The target is a bacterial transcriptional regulator of the HxlR family.

Target sequence: MKTFLHEGICPIRDILSRLGDKWSLLVLTTLYSNGTMRFNDIQRSLGDISQRMLTVTLRSLEADGLVHREVYPEVPPRVEYRLTDSGGI

Starting binder: SFMNMSLEELKELIQYFAEAFEKGDEEGIKLGKALPFVIKAKLKRSGDTTKLEKFINNVKEFKEKVKKNNFTKEEYAKEGAKFFKKVLKDL

Folding the sequences together gives this model.
Amino acid sequence: MKTFLHEGICPIRDILSRLGDKWSLLVLTTLYSNGTMRFNDIQRSLGDISQRMLTVTLRSLEADGLVHREVYPEVPPRVEYRLTDSGGI
Amino acid sequence: SFMNMSLEELKELIQYFAEAFEKGDEEGIKLGKALPFVIKAKLKRSGDTTKLEKFINNVKEFKEKVKKNNFTKEEYAKEGAKFFKKVLKDL
């Protein structure tokens, strides 16, 4: 077991708590792997995330400049999400 | 917020993922693939153009190596561990 994931306080869990939880990194990973996605596609890809948690997570990532939200003025409006950069591996 | 993370916290996170890749931890590897995007964003905000350019080159070299080679999952994980260790050294 890695030292920061062992019993008790773990540095990674502290960092992830500051970042809003594991969902932030999972959302980033999903967008990195799949490119631009709509809300429901992200939710299905992650599986267990609630609509409310995904909404909060995407807002936080957008506020940090990591995710871009695009609204297309269709009827009904089409909303898409993507990474603001392509720096992953 | 990722952007409020201290340099020390960032280094600890990178060390975690270097170790996860080294031991072939599939969940850690999955999550770690997007970590370079966070690192790049933080380096852009820092204004340290030298560190940013080194990081961009490290990512480019890693991607070219993966593209040129037909890495197994295990080989990719080992190369990813090396990538994160080099990133740590350069920060």

All structures and outcomes here are computed predictions, and none has been tested experimentally.

## Mutant 1: A34G, F37D

In the binder's second helix, Ala34 rests on target Leu28 and Thr29, while Phe37 lies against target Leu28, Leu66, Leu83 and Asp85. With both replaced, the modelled interface deteriorates. Gly34 hardly reaches the target, and Asp37 hydrogen-bonds to its Gly87 backbone, probably a poor exchange for covering three leucines.

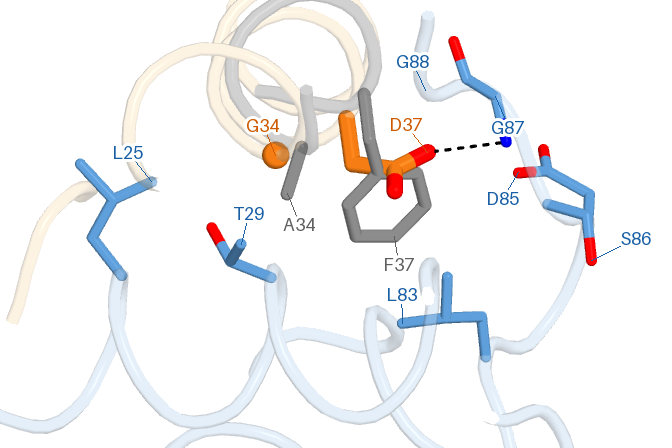
F37D and A34G near target Leu25, Thr29, Leu83 and Gly87, with old side chains gray, new ones orange and target residues blue. In every panel, a dashed line is a polar contact in that particular model; the text counts only contacts that most of the models share.

## Mutant 2: P36Y, F37N

Binder Pro36 touches target Gly88 and Ile89, next to Phe37 on its leucine patch. This mutant is inferior by the score. Tyr36 hydrogen-bonds to target Asp85, but Asn37 only grazes the patch, which again seems ill served by a small polar group.

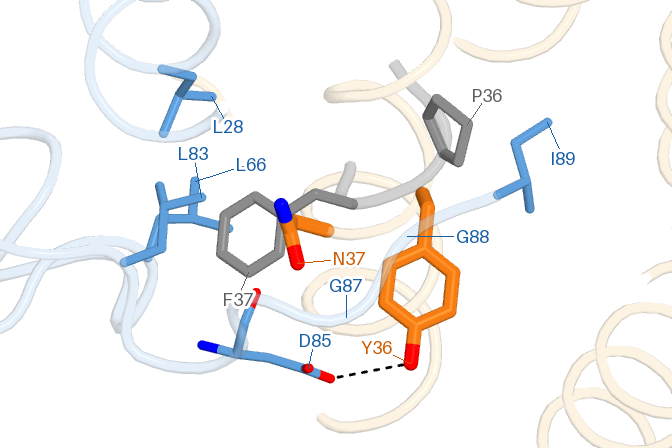
F37N and P36Y beside target Leu66, Leu83, Asp85 and Ile89.

## Mutant 3: E19D, A41P

Glu19, in the binder's first helix, has no steady partner, and Ala41, in the second, just brushes target Leu66. The score is essentially unchanged. Although the pose shifts, both positions stay peripheral, which may explain the tolerance.

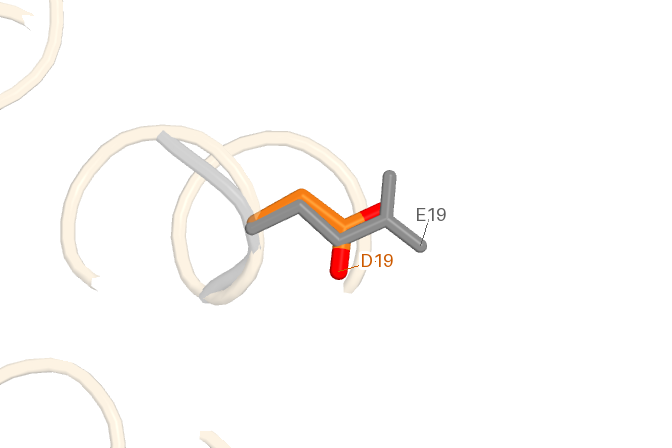
E19D, with the old binder overlaid on the new pose and no target residue close enough to draw.

## Mutant 4: K33P, F37L

Binder Lys33 contacts target Tyr32 and Ile89, with a backbone hydrogen bond to the latter; Phe37 covers the leucine patch. The modelled interface improves, and this pair becomes the current lead. Pro33 keeps those contacts, while Leu37 settles against target Leu83, Asp85, Gly87 and Gly88. Proline may stiffen the backbone and leucine may fit more easily, but their contributions cannot be separated.

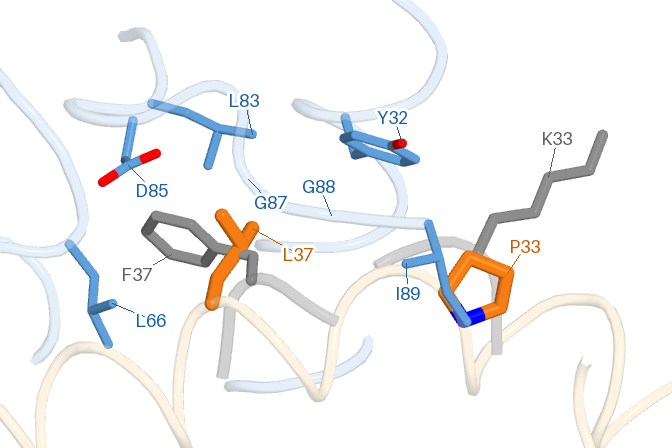
F37L and K33P among target Tyr32, Leu83, Asp85 and Ile89.

## Mutant 5: Y16F, A34I

Tyr16, in the binder's first helix, touches target Leu5, Ile12 and Ile15 and hydrogen-bonds to the Cys10 backbone; Ala34 faces target Leu28 and Thr29. By the score, the result is inferior. Phe16 loses the hydrogen bond and Leu5, while Ile34 adds bulk without new partners. Either could be responsible.

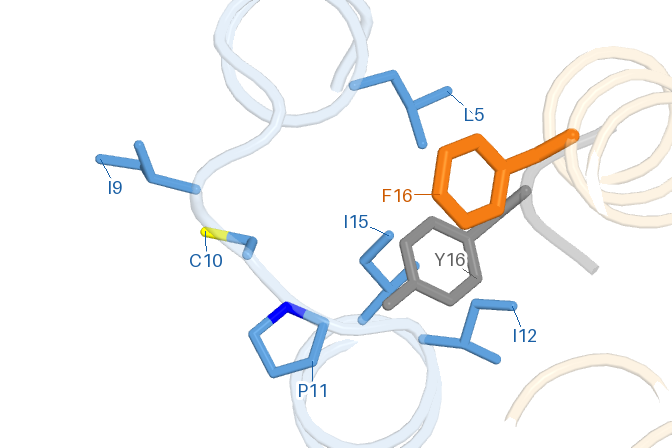
Y16F near target Leu5, Cys10, Ile12 and Ile15.

## Mutant 6: M3G, Y16I

Met3, in the binder's opening loop, leans on target Asp64, and Tyr16 is substituted again. The mutant scores about level with the current lead. Gly3 makes a backbone hydrogen bond to Asp64, and Ile16 retains only target Ile15. The tyrosine's hydrogen bond thus looks dispensable, shifting suspicion in mutant 5 toward Ile34.

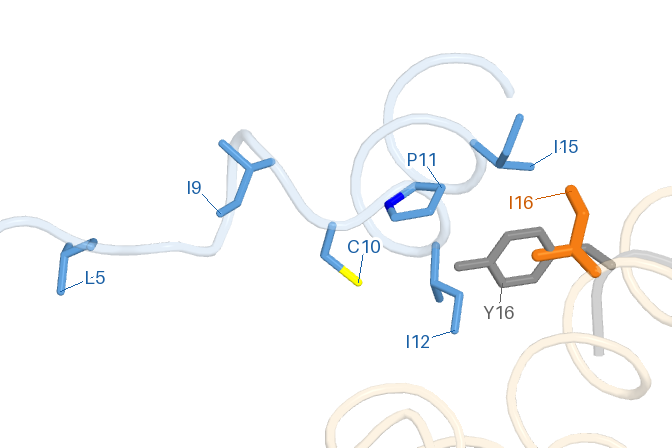
Y16I beside target Cys10, Ile12 and Ile15.

## Mutant 7: P36S, A41L

Binder Pro36 now touches target Ile89, and Ala41 target Leu66. There is no appreciable change in the modelled interface. Ser36 hydrogen-bonds to the Ile89 backbone and Leu41 also reaches target Asp64, but binder Pro33 loses its bond to Ile89, so gains and losses may cancel.

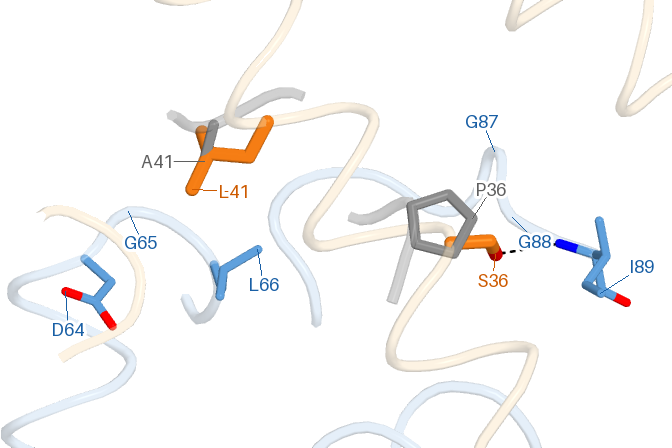
P36S and A41L near target Asp64, Leu66 and Ile89.

## Mutant 8: M5I, A34V, L37Y

Binder Met5 skims target Leu19, Ala34 faces the target helix at Leu28, and Leu37 sits by target Leu83. The modelled interface deteriorates. Ile5 stays marginal, Val34 adds target Leu25 and Tyr32, and Tyr37 hydrogen-bonds to target Leu66 and Thr84. Binder Lys40 and Ala41 lose packing, so the larger side chains may be wedging the helix away.

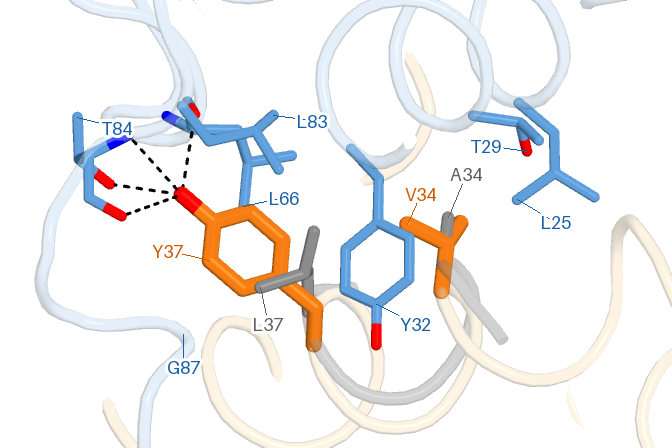
L37Y and A34V among target Leu25, Tyr32, Leu66 and Thr84.

## Mutant 9: A34L, F83Y

Alongside another substitution of Ala34, this mutant alters Phe83, which touches target Ile89 from the binder's fourth helix. It proves inferior by the score. Leu34 extends to target Tyr32, while Tyr83 has no steady contact. Crowding at 34 is plausible, as is the loss of cover for Ile89.

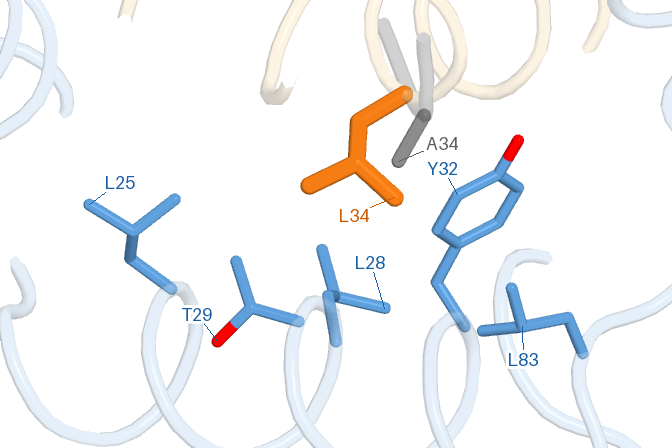
A34L against target Leu28, Thr29 and Tyr32.

## Mutant 10: E9P, F84E

Glu9, in the binder's first helix, lies on target Leu19, and Phe84, in the fourth, on target Ile89. The modelled interface deteriorates sharply. Pro9 scarcely meets Leu19, Glu84 has no stable partner, and binder Pro33 loses Ile89. Proline may disturb the helix, and a charge is an unlikely replacement for a ring against isoleucine.

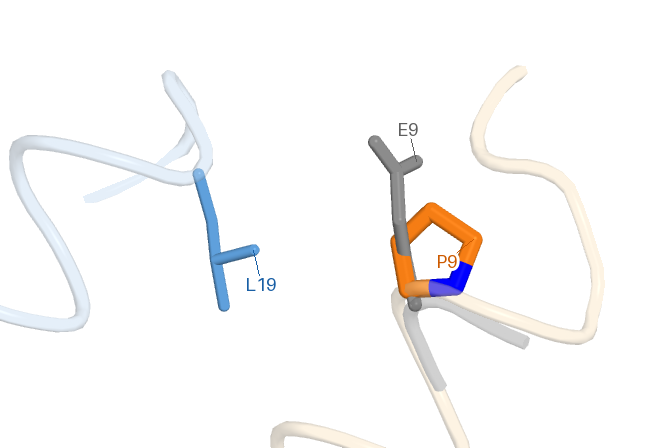
E9P beside target Leu19.

## Mutant 11: K23Q, K63D

Binder Lys23 has no steady contact, whereas Lys63, in the third helix, hydrogen-bonds to the backbone of target Ser86 and Gly88. The current lead remains superior by the score. Gln23 picks up target Ile9, but Asp63 makes no lasting contact, presumably because a short carboxylate cannot donate hydrogen bonds to carbonyls.

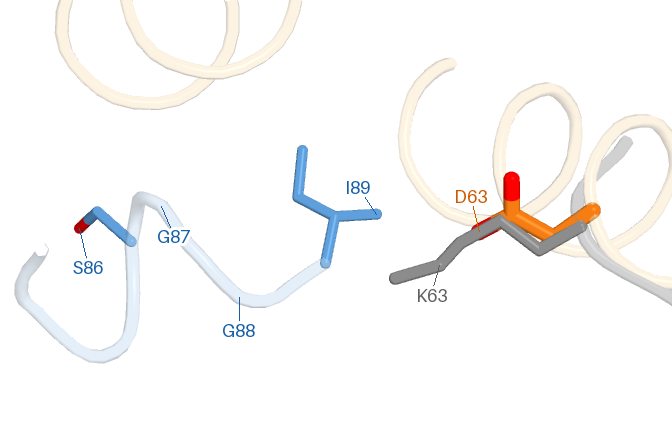
K63D near target Ser86, Gly88 and Ile89.

## Mutant 12: F2T, Y16N, E27L

Binder Phe2 contacts target Asp21, Ser24, Leu25 and Leu28, and Tyr16 the region around target Ile12. Glu27, in the second helix, touches Ile12 and forms a salt bridge with target Arg13. The score barely moves. Thr2 bonds through its backbone to target Ser60, Asn16 keeps only Ile15, and Leu27 lies on Ile12 and Arg13. New packing from binder Glu12, Leu13 and Ala20 may compensate.

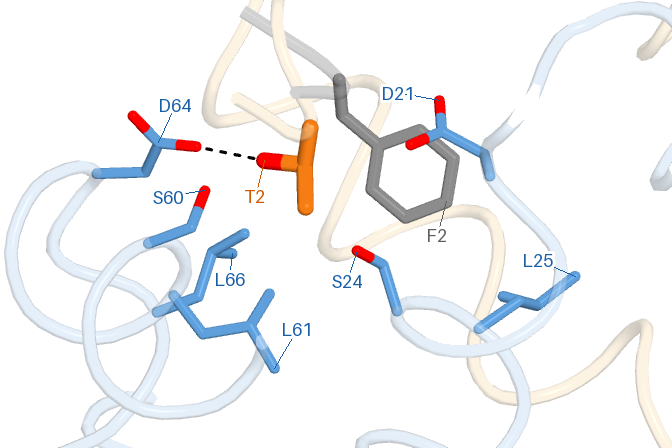
F2T with target Asp21, Ser24, Leu25 and Ser60.

## Mutant 13: M5E, A34K, Y76M

Binder Met5 is at the edge of target Leu19, Ala34 meets target Leu28 and Thr29, and Tyr76, in the fourth helix, hydrogen-bonds to the target's Ile89 backbone. This combination is far inferior by the score. No reliable pose emerges, so contacts cannot explain it, though a long, charged lysine would probably suit the snug site at 34 badly.

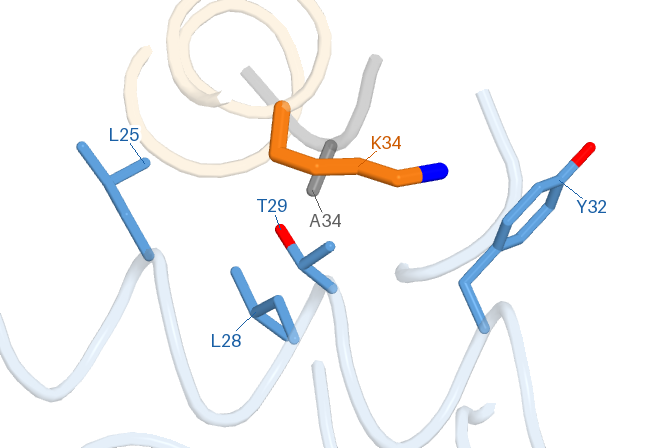
A34K with target Leu25, Leu28, Thr29 and Tyr32.

## Mutant 14: L31M, P36I, K40R

Along the binder's second helix, Leu31 touches target Ile12, Leu26 and Thr29, Pro36 touches Ile89, and Lys40 pairs with Asp85. The modelled interface improves, and all three substitutions enter the current lead. Met31 adds target Leu25, Ile36 stays on Ile89, and Arg40 hydrogen-bonds to the target's Ser86 backbone. Flexible methionine may fill the hydrophobic surface better, and removing a proline may steady the helix, but neither is tested alone.

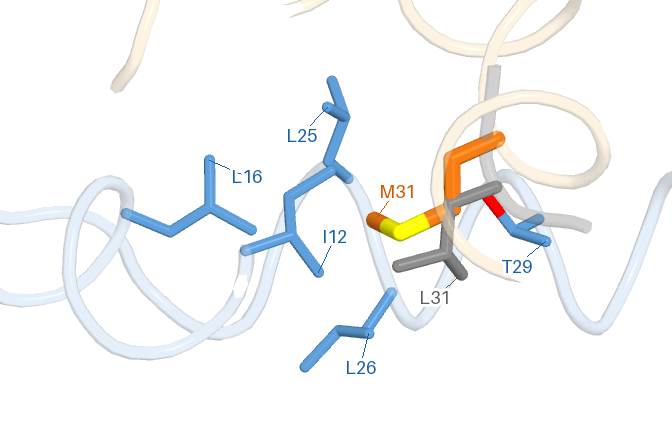
L31M among target Ile12, Leu25, Leu26 and Thr29.

## Mutant 15: F2H, F17W

Binder Phe2 touches target Leu25 and Asp21, with a backbone hydrogen bond to the latter; Phe17, in the first helix, bridges target Ile12 and Leu25. A large deterioration of the modelled interface follows. His2 moves to target Ser60, and Trp17 trades Leu25 for Leu16, so both leave Leu25. Since Thr2 made a similar move harmlessly, the bulky tryptophan is the likelier cause.

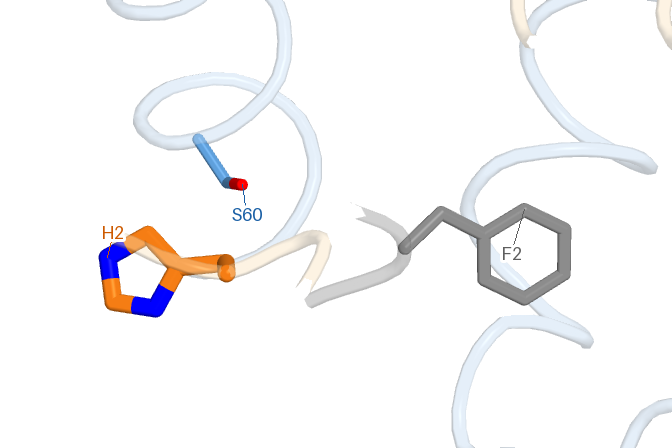
F2H near target Ser60, with the old binder overlaid on the new pose.

## Mutant 16: F2L, G28A

Phe2 is substituted again, together with Gly28, which barely approaches target Ile12 from the binder's second helix. The mutant is superior by the score and becomes the current lead. Leu2 preserves the contacts with target Asp21 and Leu25 and adds Ser24. Ala28 has no steady target contact, so any benefit from it probably comes from stabilizing the helix.

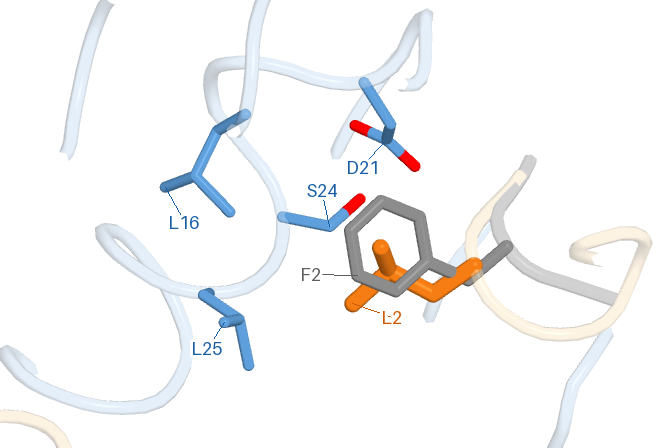
F2L beside target Asp21, Ser24 and Leu25.

## Mutant 17: F17N, E27I, L37F

Binder Phe17 spans target Ile12 and Leu25, Glu27 pairs with Arg13, and Leu37 touches Leu83 and Ile89. The modelled interface deteriorates. The pose shifts: Asn17 loses Leu25, Ile27 turns to target Phe4 and Glu7, and Phe37 regains target Leu28 and Leu66. Losing hydrophobic cover at 17 may matter, but three simultaneous changes obscure the cause.

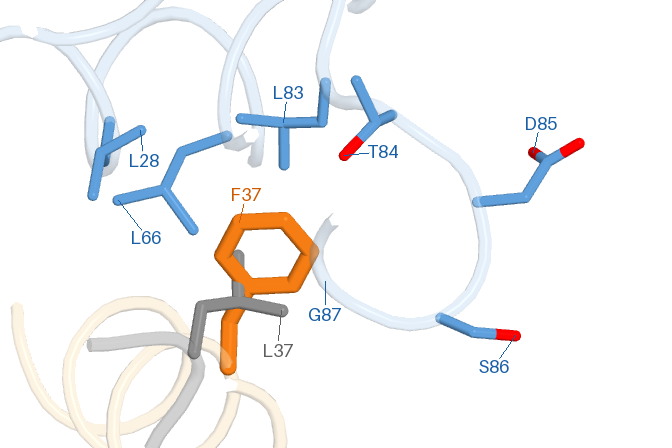
L37F among target Leu28, Leu66, Leu83 and Gly87.

## Mutant 18: E27W, P33M

Binder Glu27 contacts target Ile12 and Arg13, and Pro33 sits between target Tyr32 and Ile89. The outcome is inferior by the score. Met33 keeps both partners, while Trp27 gives up the salt bridge and reaches target Leu26, and binder Met31 loses Ile12. Leu27 was tolerated without that bridge, so tryptophan's bulk or the loss of proline's rigidity seems a better explanation.

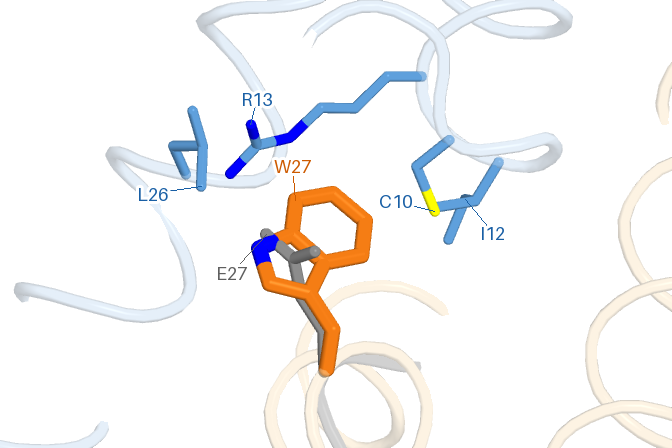
E27W near target Ile12, Arg13 and Leu26.

## What the predictions favor

The best design is mutant 16, carrying F2L, G28A, L31M, K33P, P36I, L37L's parent change F37L, and K40R. It is far superior to the start by the score, and its interface is confidently predicted.

Final binder: SLMNMSLEELKELIQYFAEAFEKGDEEAIKMGPALILVIRAKLKRSGDTTKLEKFINNVKEFKEKVKKNNFTKEEYAKEGAKFFKKVLKDL

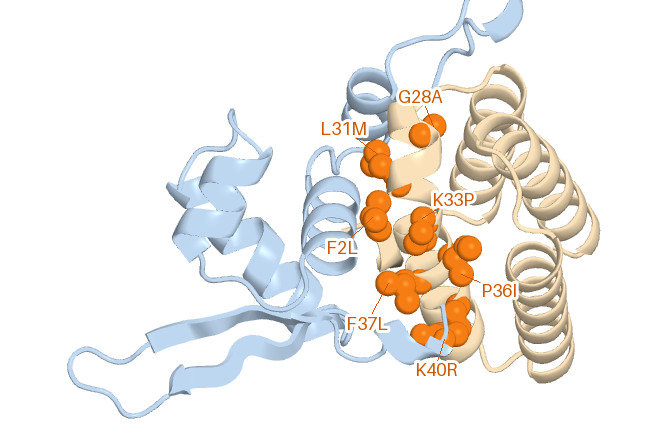
The final complex, with the target pale blue, the binder pale orange and side chains that differ from the start as orange spheres.

Because substitutions always came in groups, preferences at single positions are inferences. The predictions favor moderately sized hydrophobic side chains over target Ile12, Leu25, Leu26 and Thr29, supplied by binder Leu2, Phe17 and Met31. Position 34, facing target Leu28 and Thr29, appears to need alanine: every mutant with something smaller or larger there is inferior.

Around target Tyr32, Leu83 and Ile89, they favor binder Pro33, Ile36 and Leu37, with Phe83 and Phe84 retained. Basic residues suit the rim: binder Arg40 and Arg45 pair with target Asp85 and Asp64 in the final model, and Lys63 bonds to the target's terminal backbone. Binder positions 3, 16, 19 and 41 look more forgiving.

The models argue against polar or aromatic replacements for Leu37, tryptophan at 17 or 27, asparagine at 17, proline at 9, and acidic residues at 63 or 84.